# Mutating an antibody Fv against a Pseudomonas Arm DNA-binding domain-containing protein

The target is an Arm DNA-binding domain-containing protein from Pseudomonas: MGTRMPLTALQVKNAAPRERDYGLADGGGLFLWIRAAGGKSWRFRFRLDAKQSHISLGTVDKVTLAQARGGCARFRRRLLRSYYQ

The starting Fv, with VH and VL each numbered sequentially, is: VH: DVQLQESGPSLVKPSQTLSLTCSVTGDSITSDDWSWIRKFPGNRLEYMGYVGRSGNTYYNPSLKSRISITRDTSKNQYYLDLNSVTTEDTATYYCANDDLDYWGQGTLVTVSA VL: DIVLTQSPATLSVTPGNSVSLSCRASQSILHLLHWYQQKSHESPRLLIKYASTLESGIPSRFSGSGSGTDFTLSINSVETEDFGMYFCQQDMLINGTFGGGTKLEIK

The two are predicted to dock like this:
């Protein structure tokens, strides 16, 4: 388990573009992706069949931090169920 | 087995709030996430949102913050409120569990003056 | 946003024949696709979960296949109770979209 602190809503709001695209981790595979061009989106990184994969959970203007966390937890439960069916 | 039942008015006037109740039996409302889905005339289904087991919510952006989903764990019920309705909100409304394998029977709500 | 496109919109079939219904996703949804049946005046009924897993209580003439973007629901030897609407649904994204549906009707 990492020692990273979870994001706050203020950190999400204030995350500014940099020279390159970058990410800020929230924990559990959820991270905020900030494009150099200025857009911000939620991404979830996970492992499937020993390979690392990711999905987009939507942009910050459509999905709040709380919704992204809930969505990530829900997605993880559904993925786990599909694996053990 | 989980059973769900929608209740509420079948007719709502434009600009009013549409309010529905889903009563859940056979499982505690705190053990799952709970959804609202609607079916428009013409057979189009729209996922409206959910209230999660920890009380967190998700709302379809297409509803533009008009939607609120809440719950009352002591009554084992959860609720849909849809504000400022128009005739385009006429639909059959369903409650369902997270996996969408248990559905209520549906309630037709008509929005008309 | 993920768009699910179902085809054909209407499929006419004589009972006893077999059919296949298509659902295509605008981006990969892995195997996180589900199939529902809805008959007139009934609630949707889950048929197939996770692309290919038959839901308990569903007749074995129903089957599902595909992954990624291209999915198929097959009905072997259609029976008269099978006529109605069929929807695919993805739950990879938080907003769980449905396809536009395929109407299965008697030829």
């Amino acid at each position: 388990m990492g020692t990273r602190m979870p994001l706050t809503a203020l950190q999400v709001k204030n995350a500014a573009p940099r020279e390159r695209d970058y990410g800020l981790a929230d924990g559990g595979g959820l991270f905020l992706w900030i494009r150099a061009a200025g857009g911000k989106s939620w991404r979830f990184r996970f492992r499937l069949d020993a390979k690392q994969s990711h999905i987009s959970l939507g942009t910050v203007d459509k999905v709040t931090l709380a919704q992204a966390r809930g969505g990530c937890a829900r997605f993880r439960r559904r993925l786990l169920r599909s694996y053990y069916q | 087995d989980v059973q769900l039942q929608e209740s509420g008015p079948s007719l709502v006037k434009p600009s009013q709030t549409l309010s529905l109740t889903c009563s859940v039996t056979g499982d505690s409302i705190t053990s799952d996430d709970w959804s609202w889905i609607r079916k428009f005339p013409g057979n189009r289904l729209e996922y409206m949102g959910y209230v999660g087991r920890s009380g967190n919510t998700y709302y379809n952006p297409s509803l533009k913050s008009r939607i609120s989903i809440t719950r009352d764990t002591s009554k084992n019920q959860y609720y849909l409120d849809l504000n400022s309705v128009t005739t385009e909100d006429t639909a059959t409304y369903y409650c369902a569990n997270d996996d969408l394998d248990y559905w209520g029977q549906g309630t037709l709500v008509t929005v008309s003056a | 946003d993920i768009v699910l496109t179902q085809s054909p919109a209407t499929l006419s079939v004589t009972p006893g024949n077999s059919v296949s219904l298509s659902c295509r996703a605008s981006q990969s949804i892995l195997h996180l696709l589900h199939w529902y049946q809805q008959k007139s005046h009934e609630s949707p009924r889950l048929l197939i979960k996770y692309a290919s897993t038959l839901e308990s209580g569903i007749p074995s003439r129903f089957s599902g296949s595909g992954s990624g973007t291209d999915f198929t629901l097959s009905i072997n030897s259609v029976e008269t109770e099978d006529f109605g609407m069929y929807f695919c649904q993805q739950d990879m994204l938080i907003n769980g979209t449905f396809g536009g549906g395929t109407k299965l009707e008697i030829k």

All structures and binding effects described here are computed, not measured.

Candidate 1. The binder is altered by VH p.Asp98Leu and VL p.Tyr50His, and its predicted grip on the target loosens. In the starting design, VH Asp98 in CDR-H3 forms salt bridges with target Arg74, Arg78 and Arg81, while VL Tyr50 lies against target Arg81, Ser82 and Gln85. The candidate cannot be placed reliably, so lost charge pairing is a plausible but unconfirmed cause.

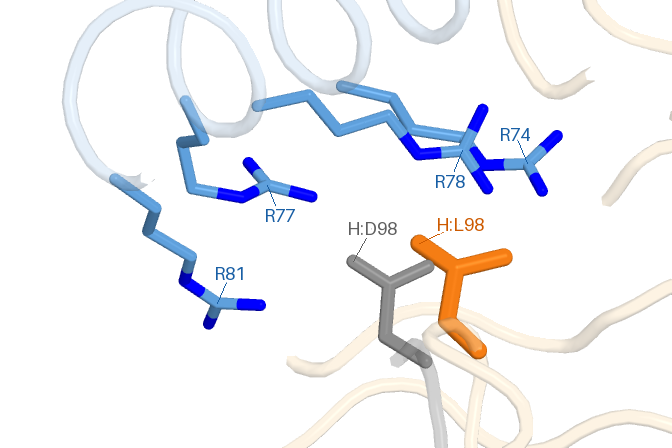
VH p.Asp98Leu is shown with the old side chain in gray, the new one in orange, and target Arg74, Arg77, Arg78 and Arg81 in blue. Here and below, any dashes link polar atoms that lie close in one sampled model; the discussion ignores those that don't recur across predictions.

Candidate 2. With VH p.Asp33Gly and VL p.Met92Leu, the binder is a weaker predicted hit than the working design, which is still the starting Fv. Glycine cannot keep the salt bridge from VH Asp33 to target Arg77, and a branched leucine replaces the flexible methionine that meets target Ile55. No dependable structure shows which change matters.

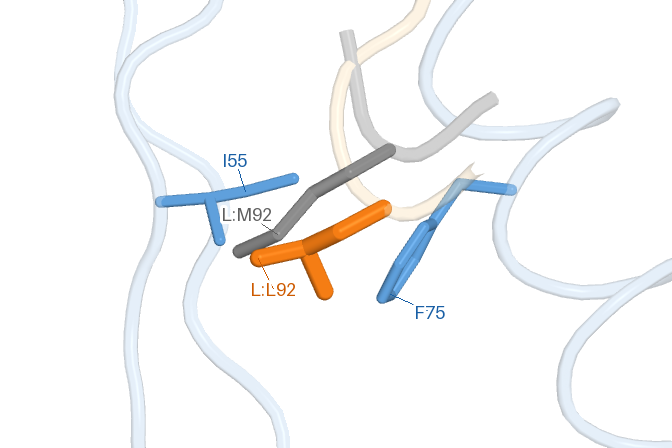
VL p.Met92Leu is shown with target Ile55 and Phe75.

Candidate 3. VH p.Tyr50Met and VH p.Asp98Tyr are predicted to leave the binder holding the target less tightly. Both original side chains rest against target Arg74, offering it an aromatic ring and a carboxylate, both good partners for arginine. The new arrangement is uncertain, but removing the acid at VH 98 again accompanies a setback.

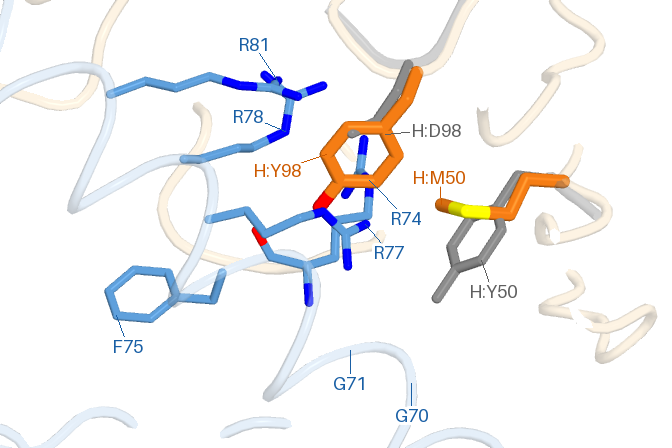
VH p.Tyr50Met and VH p.Asp98Tyr are laid onto the earlier pose, near target Arg74, Arg77, Arg78 and Arg81.

Candidate 4. In silico, VL p.His31Thr and VL p.Leu93Ser should lower affinity for the target. VL His31 hydrogen-bonds to target Ser82, and VL Leu93 grazes target Ser56, Leu57 and Arg74. The candidate has no trustworthy placement; losing either the hydrogen bond or the nonpolar side chain could be responsible.

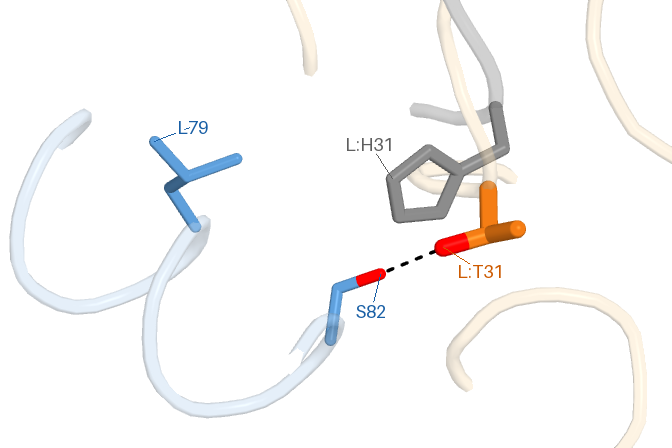
VL p.His31Thr is shown with target Leu79 and Ser82.

Candidate 5. The binder receives VH p.Gly52Ser, VH p.Tyr58Phe and VL p.His31Ser, and its modelled grip stays about as it was. VH Gly52 has no lasting contact to lose, and phenylalanine retains the ring that VH Tyr58 sets against target Gln67. Although the new contacts are unresolved, VL His31 appears replaceable. The starting Fv remains the working design.

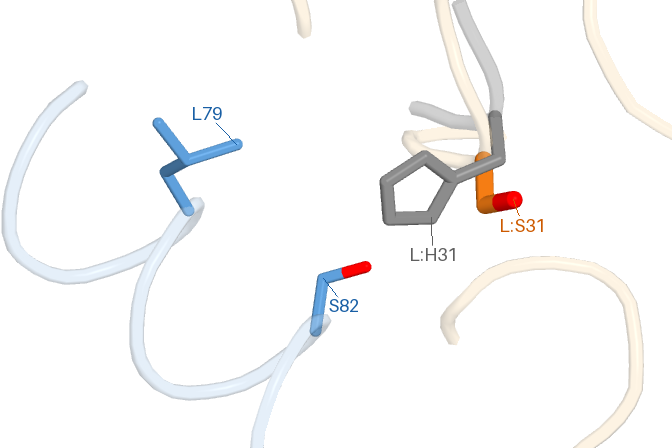
VL p.His31Ser is shown with target Leu79 and Ser82.

Candidate 6. With VH p.Leu100Phe, VL p.His31Arg and VL p.Leu93Pro, the binder is a far stronger predicted hit than the working design. Where leucine only skims the surface, VL Pro93 in CDR-L3 nestles against target Ile55, Leu57, Gly71 and Phe75. Its compact ring may suit this nonpolar patch and stiffen the loop. VL Arg31 leans on target Tyr83 instead of Ser82, and VH Phe100 gains light contact with target Arg74 and Arg78. Proline offers the most persuasive explanation, but its effect is not isolated. All three mutations are carried forward.

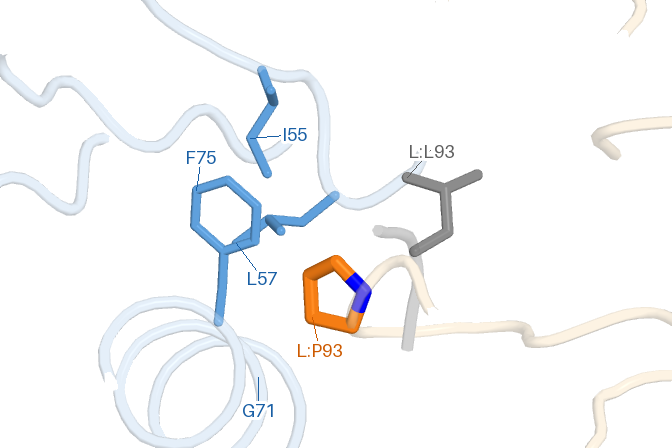
VL p.Leu93Pro is shown with target Ile55, Leu57, Gly71 and Phe75, the old binder laid onto the new pose.

Candidate 7. VL p.Leu30Phe and VL p.Ile94Leu are expected to leave the binder holding the target more tightly. In the working design, VL Leu30 in CDR-L1 meets target Phe75; phenylalanine also reaches target Phe46, Leu48 and Ile55. VL Leu94 keeps the isoleucine's contacts with target Leu57 and Val63 and adds Gly71. Fuller coverage of the hydrophobic surface probably outweighs a lost hydrogen bond between VH Tyr47 and target Arg74. Both mutations join the working design.

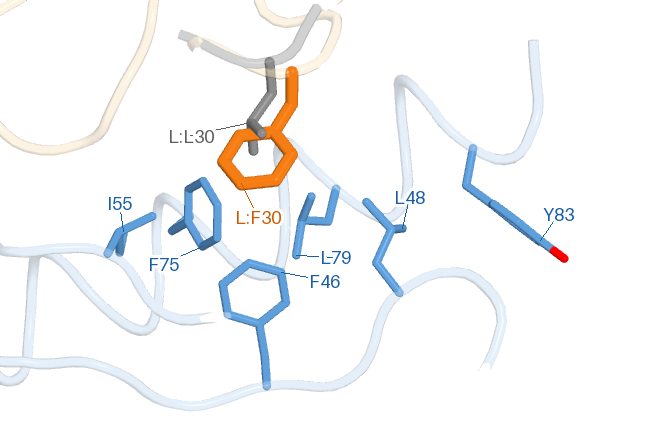
VL p.Leu30Phe is shown with target Phe46, Leu48, Ile55 and Phe75.

Candidate 8. In silico, VH p.Arg53Lys and VH p.Asn56Gln should leave affinity about the same. VH Arg53 in CDR-H2 rests on target Arg77 despite the like charges of that residue and target Arg81. Lysine gives up the packing but keeps a positive charge near target Arg77. Either amide at VH 56 merely brushes target Gly70. Neither conservative change is retained.

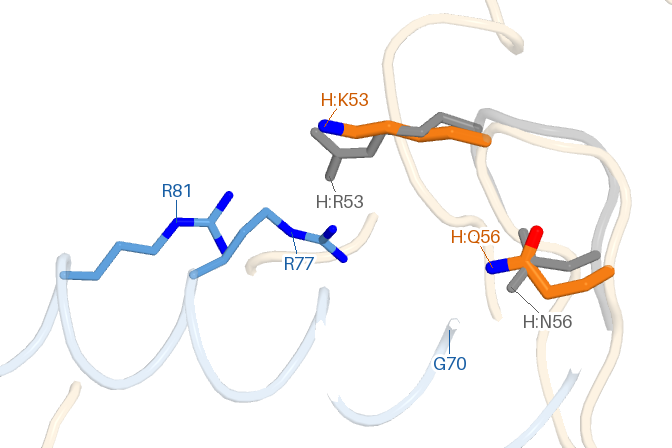
VH p.Arg53Lys and VH p.Asn56Gln are shown with target Gly70, Arg77 and Arg81.

Candidate 9. The binder is altered by VH p.Asn56Ser and VL p.Leu94Asn, and its computed grip loosens. VL Leu94 sits against target Leu57, Val63 and Gly71, whereas the polar asparagine only grazes Leu57. VH 56 is peripheral before and after, so lost nonpolar packing is the likelier cause. The working design stands.

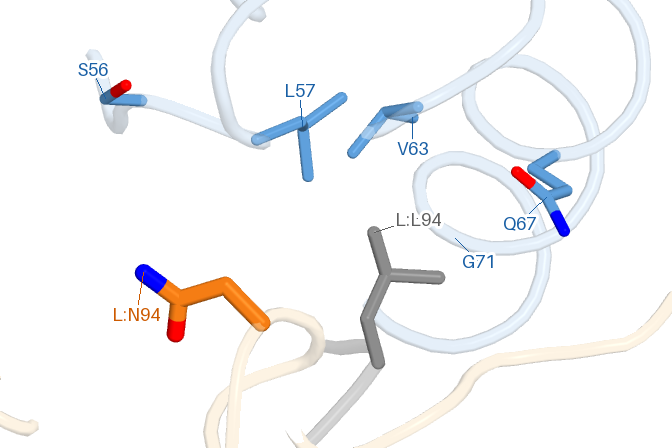
VL p.Leu94Asn is shown with target Ser56, Leu57, Val63, Gln67 and Gly71.

Candidate 10. With VL p.Phe30Asn and VL p.Leu94Ile, the binder is a far weaker predicted hit than the working design. VL Asn30 makes only glancing contact with target Phe46, Leu48 and Ile55 and loses Phe75, while VL Ile94 gives up target Gly71. The binder shifts, and VH Asp98 loses a salt bridge to target Arg77. Since isoleucine at VL 94 is tolerated in candidate 6, placing a small amide against the hydrophobic cluster is probably the greater fault.

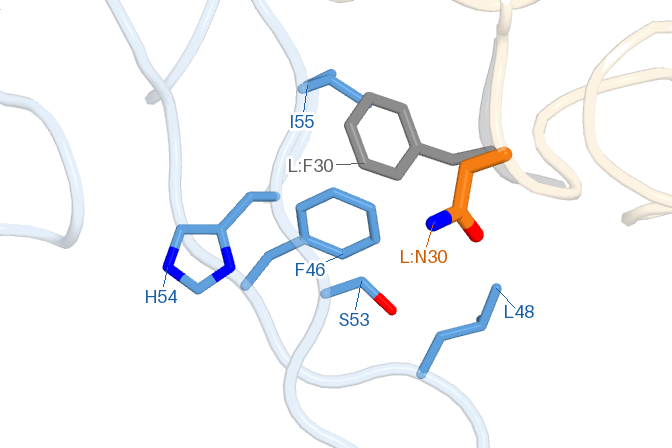
VL p.Phe30Asn is shown with target Phe46, Leu48 and Ile55, the old binder laid onto the new pose.

Candidate 11. VH p.Asp33Tyr and VL p.Leu94Asn are predicted to leave the binder holding the target much less tightly. VH Asp33 in CDR-H1 pairs with target Arg74 and Arg77; tyrosine simply lies against Arg74. VL Asn94 trades the leucine's packing for a hydrogen bond to the backbone of target Leu57. The drop exceeds that of candidate 9, which shares this asparagine, suggesting that tyrosine at VH 33 carries its own cost.

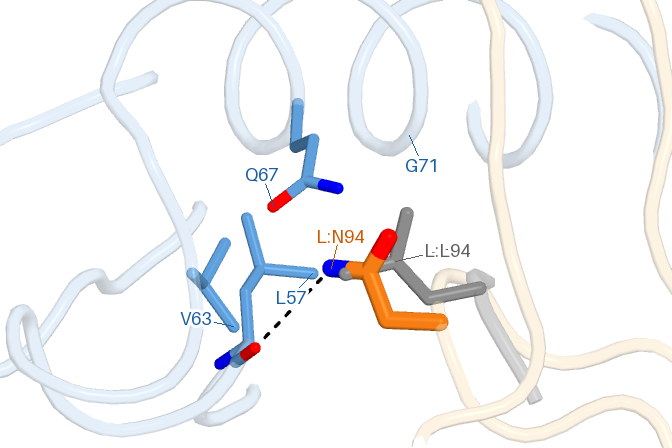
VL p.Leu94Asn is shown with target Leu57, Val63, Gln67 and Gly71.

Candidate 12. In silico, VH p.Thr57Val and VL p.Ser52Asn should not appreciably alter affinity. VH Thr57 makes a backbone hydrogen bond to target Gln67, which survives with the similarly shaped valine. Neither residue at VL 52 engages the target consistently. The working design is unchanged.

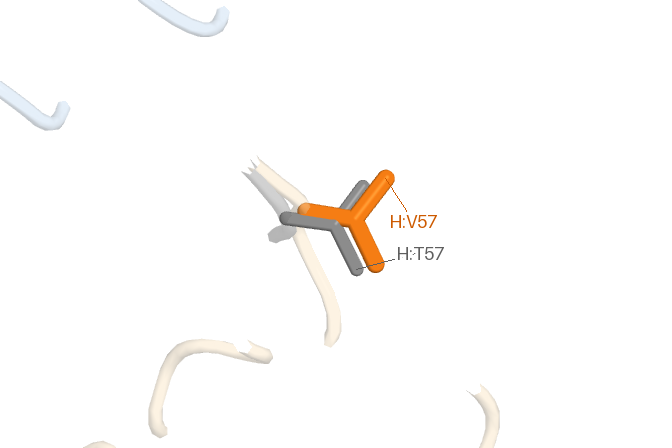
VH p.Thr57Val is shown with no target residue near enough to be drawn.

Candidate 13. The binder receives VH p.Tyr50Lys and VL p.Leu32Val, and its modelled grip stays much as it was. Lysine replaces ring packing on target Arg74 with a like charge, and valine keeps target Phae75 but no longer reaches Arg78. VH Asp33 also loses its salt bridges. New contacts from VH Asp98 and Asp99 to target Arg74 and Arg78, respectively, may compensate, but the contacts do not fully explain the tolerance. Neither mutation is kept.

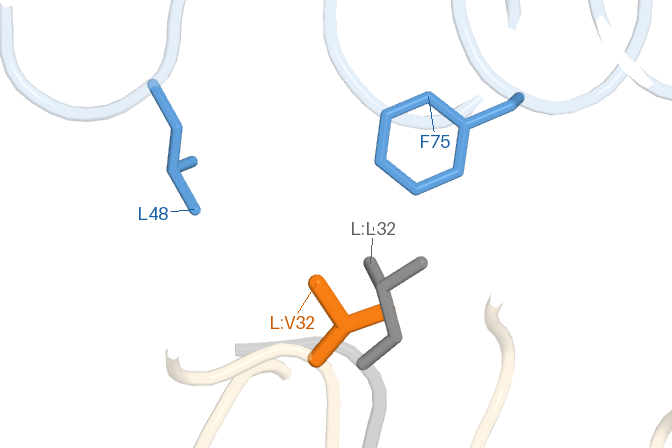
VL p.Leu32Val is shown with target Leu48 and Phe75, the old binder laid onto the new pose.

Candidate 14. With VH p.Thr57Arg and VL p.Phe30Ile, the binder is a weaker predicted hit than the working design. VH Arg57 lacks the backbone hydrogen bond to target Gln67. VL Ile30 retains target Phe46, Leu48 and Phe75 but misses Ile55, and VL Leu94 slips off target Leu57. Isoleucine seems to cover the cluster less fully than phenylalanine, though either mutation could account for the decline.

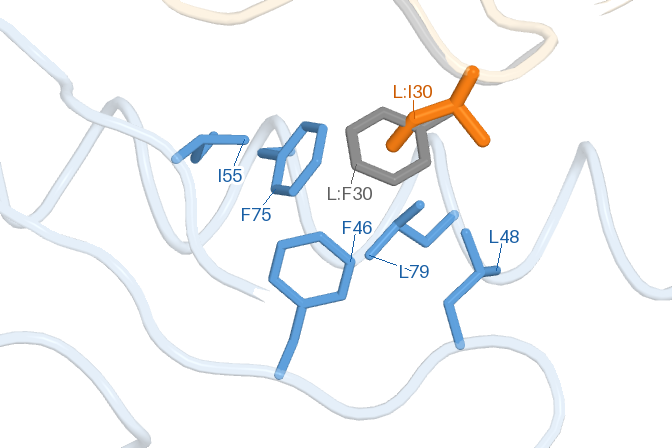
VL p.Phe30Ile is shown with target Phe46, Leu48, Ile55, Phe75 and Leu79.

Candidate 15. VH p.Gly52Glu and VL p.Asp91Phe are expected to leave the binder holding the target more tightly. VH Glu52 reaches target Gly70 and Arg74, where glycine makes no stable contact; its charge may suit the basic surroundings, although no salt bridge appears. VL Phe91 still lies against target Arg78 but exchanges the aspartate's salt bridge for a backbone hydrogen bond. VL Leu94 moves from target Leu57 and Gly71 to Gln67. Losing the acid may be affordable because VH Asp98 still pairs with target Arg78. Both mutations are kept, their separate contributions unknown.

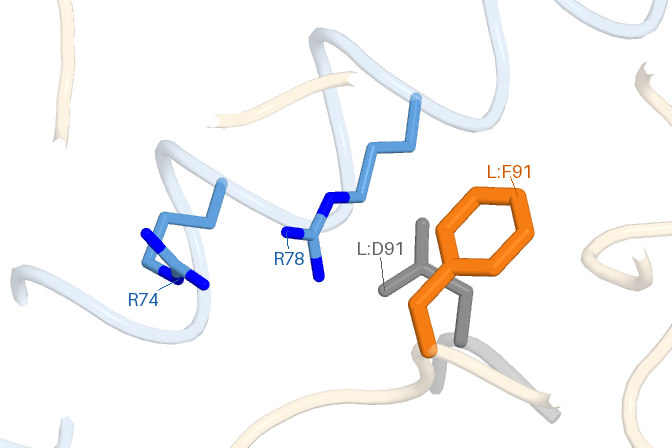
VL p.Asp91Phe is shown with target Arg74 and Arg78.

Candidate 15 is the best design overall, with a confidently modelled interface and far better predicted binding than the start. It carries p.Gly52Glu and p.Leu100Phe in VH, and p.Leu30Phe, p.His31Arg, p.Asp91Phe, p.Leu93Pro and p.Ile94Leu in VL.

Its sequence is: VH: DVQLQESGPSLVKPSQTLSLTCSVTGDSITSDDWSWIRKFPGNRLEYMGYVERSGNTYYNPSLKSRISITRDTSKNQYYLDLNSVTTEDTATYYCANDDFDYWGQGTLVTVSA VL: DIVLTQSPATLSVTPGNSVSLSCRASQSIFRLLHWYQQKSHESPRLLIKYASTLESGIPSRFSGSGSGTDFTLSINSVETEDFGMYFCQQFMPLNGTFGGGTKLEIK

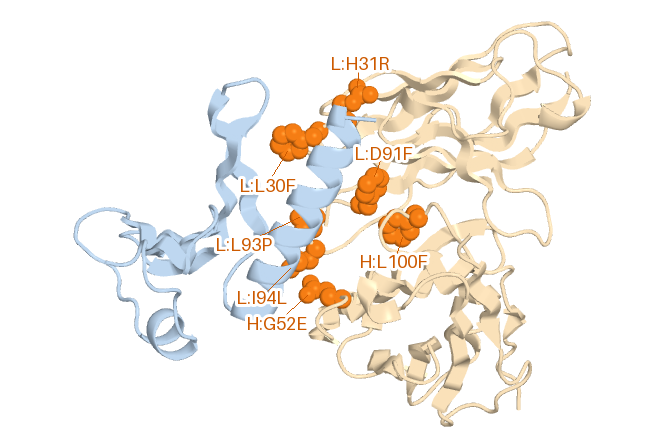
The final complex is shown with the target in pale blue, the binder in pale orange, and side chains that differ from the start as orange spheres.

The predictions favor a binder with a nonpolar VL face and an acidic VH face. Target strand residues Phe46, Leu48, Ile55 and Leu57 form a hydrophobic surface with helical Gly71 and Phe75. It is best served by an aromatic ring at VL 30 and a compact proline at VL 93, with leucine at VL 94 reaching neighboring target Val63. The target's helical Arg74, Arg77, Arg78 and Arg81 are matched by aspartates at VH 33, 98 and 99, supported by packing from VH Glu52, VL Tyr50 and VL Phe91.

The predictions disfavor small polar residues such as asparagine at VL 30 or 94, and removal of the acids at VH 33 or 98, although each lesson rests on combined mutations. They also favor keeping the backbone hydrogen bond from VH 57 to target Gln67, while tolerating conservative changes at VH 53, 56 and 57.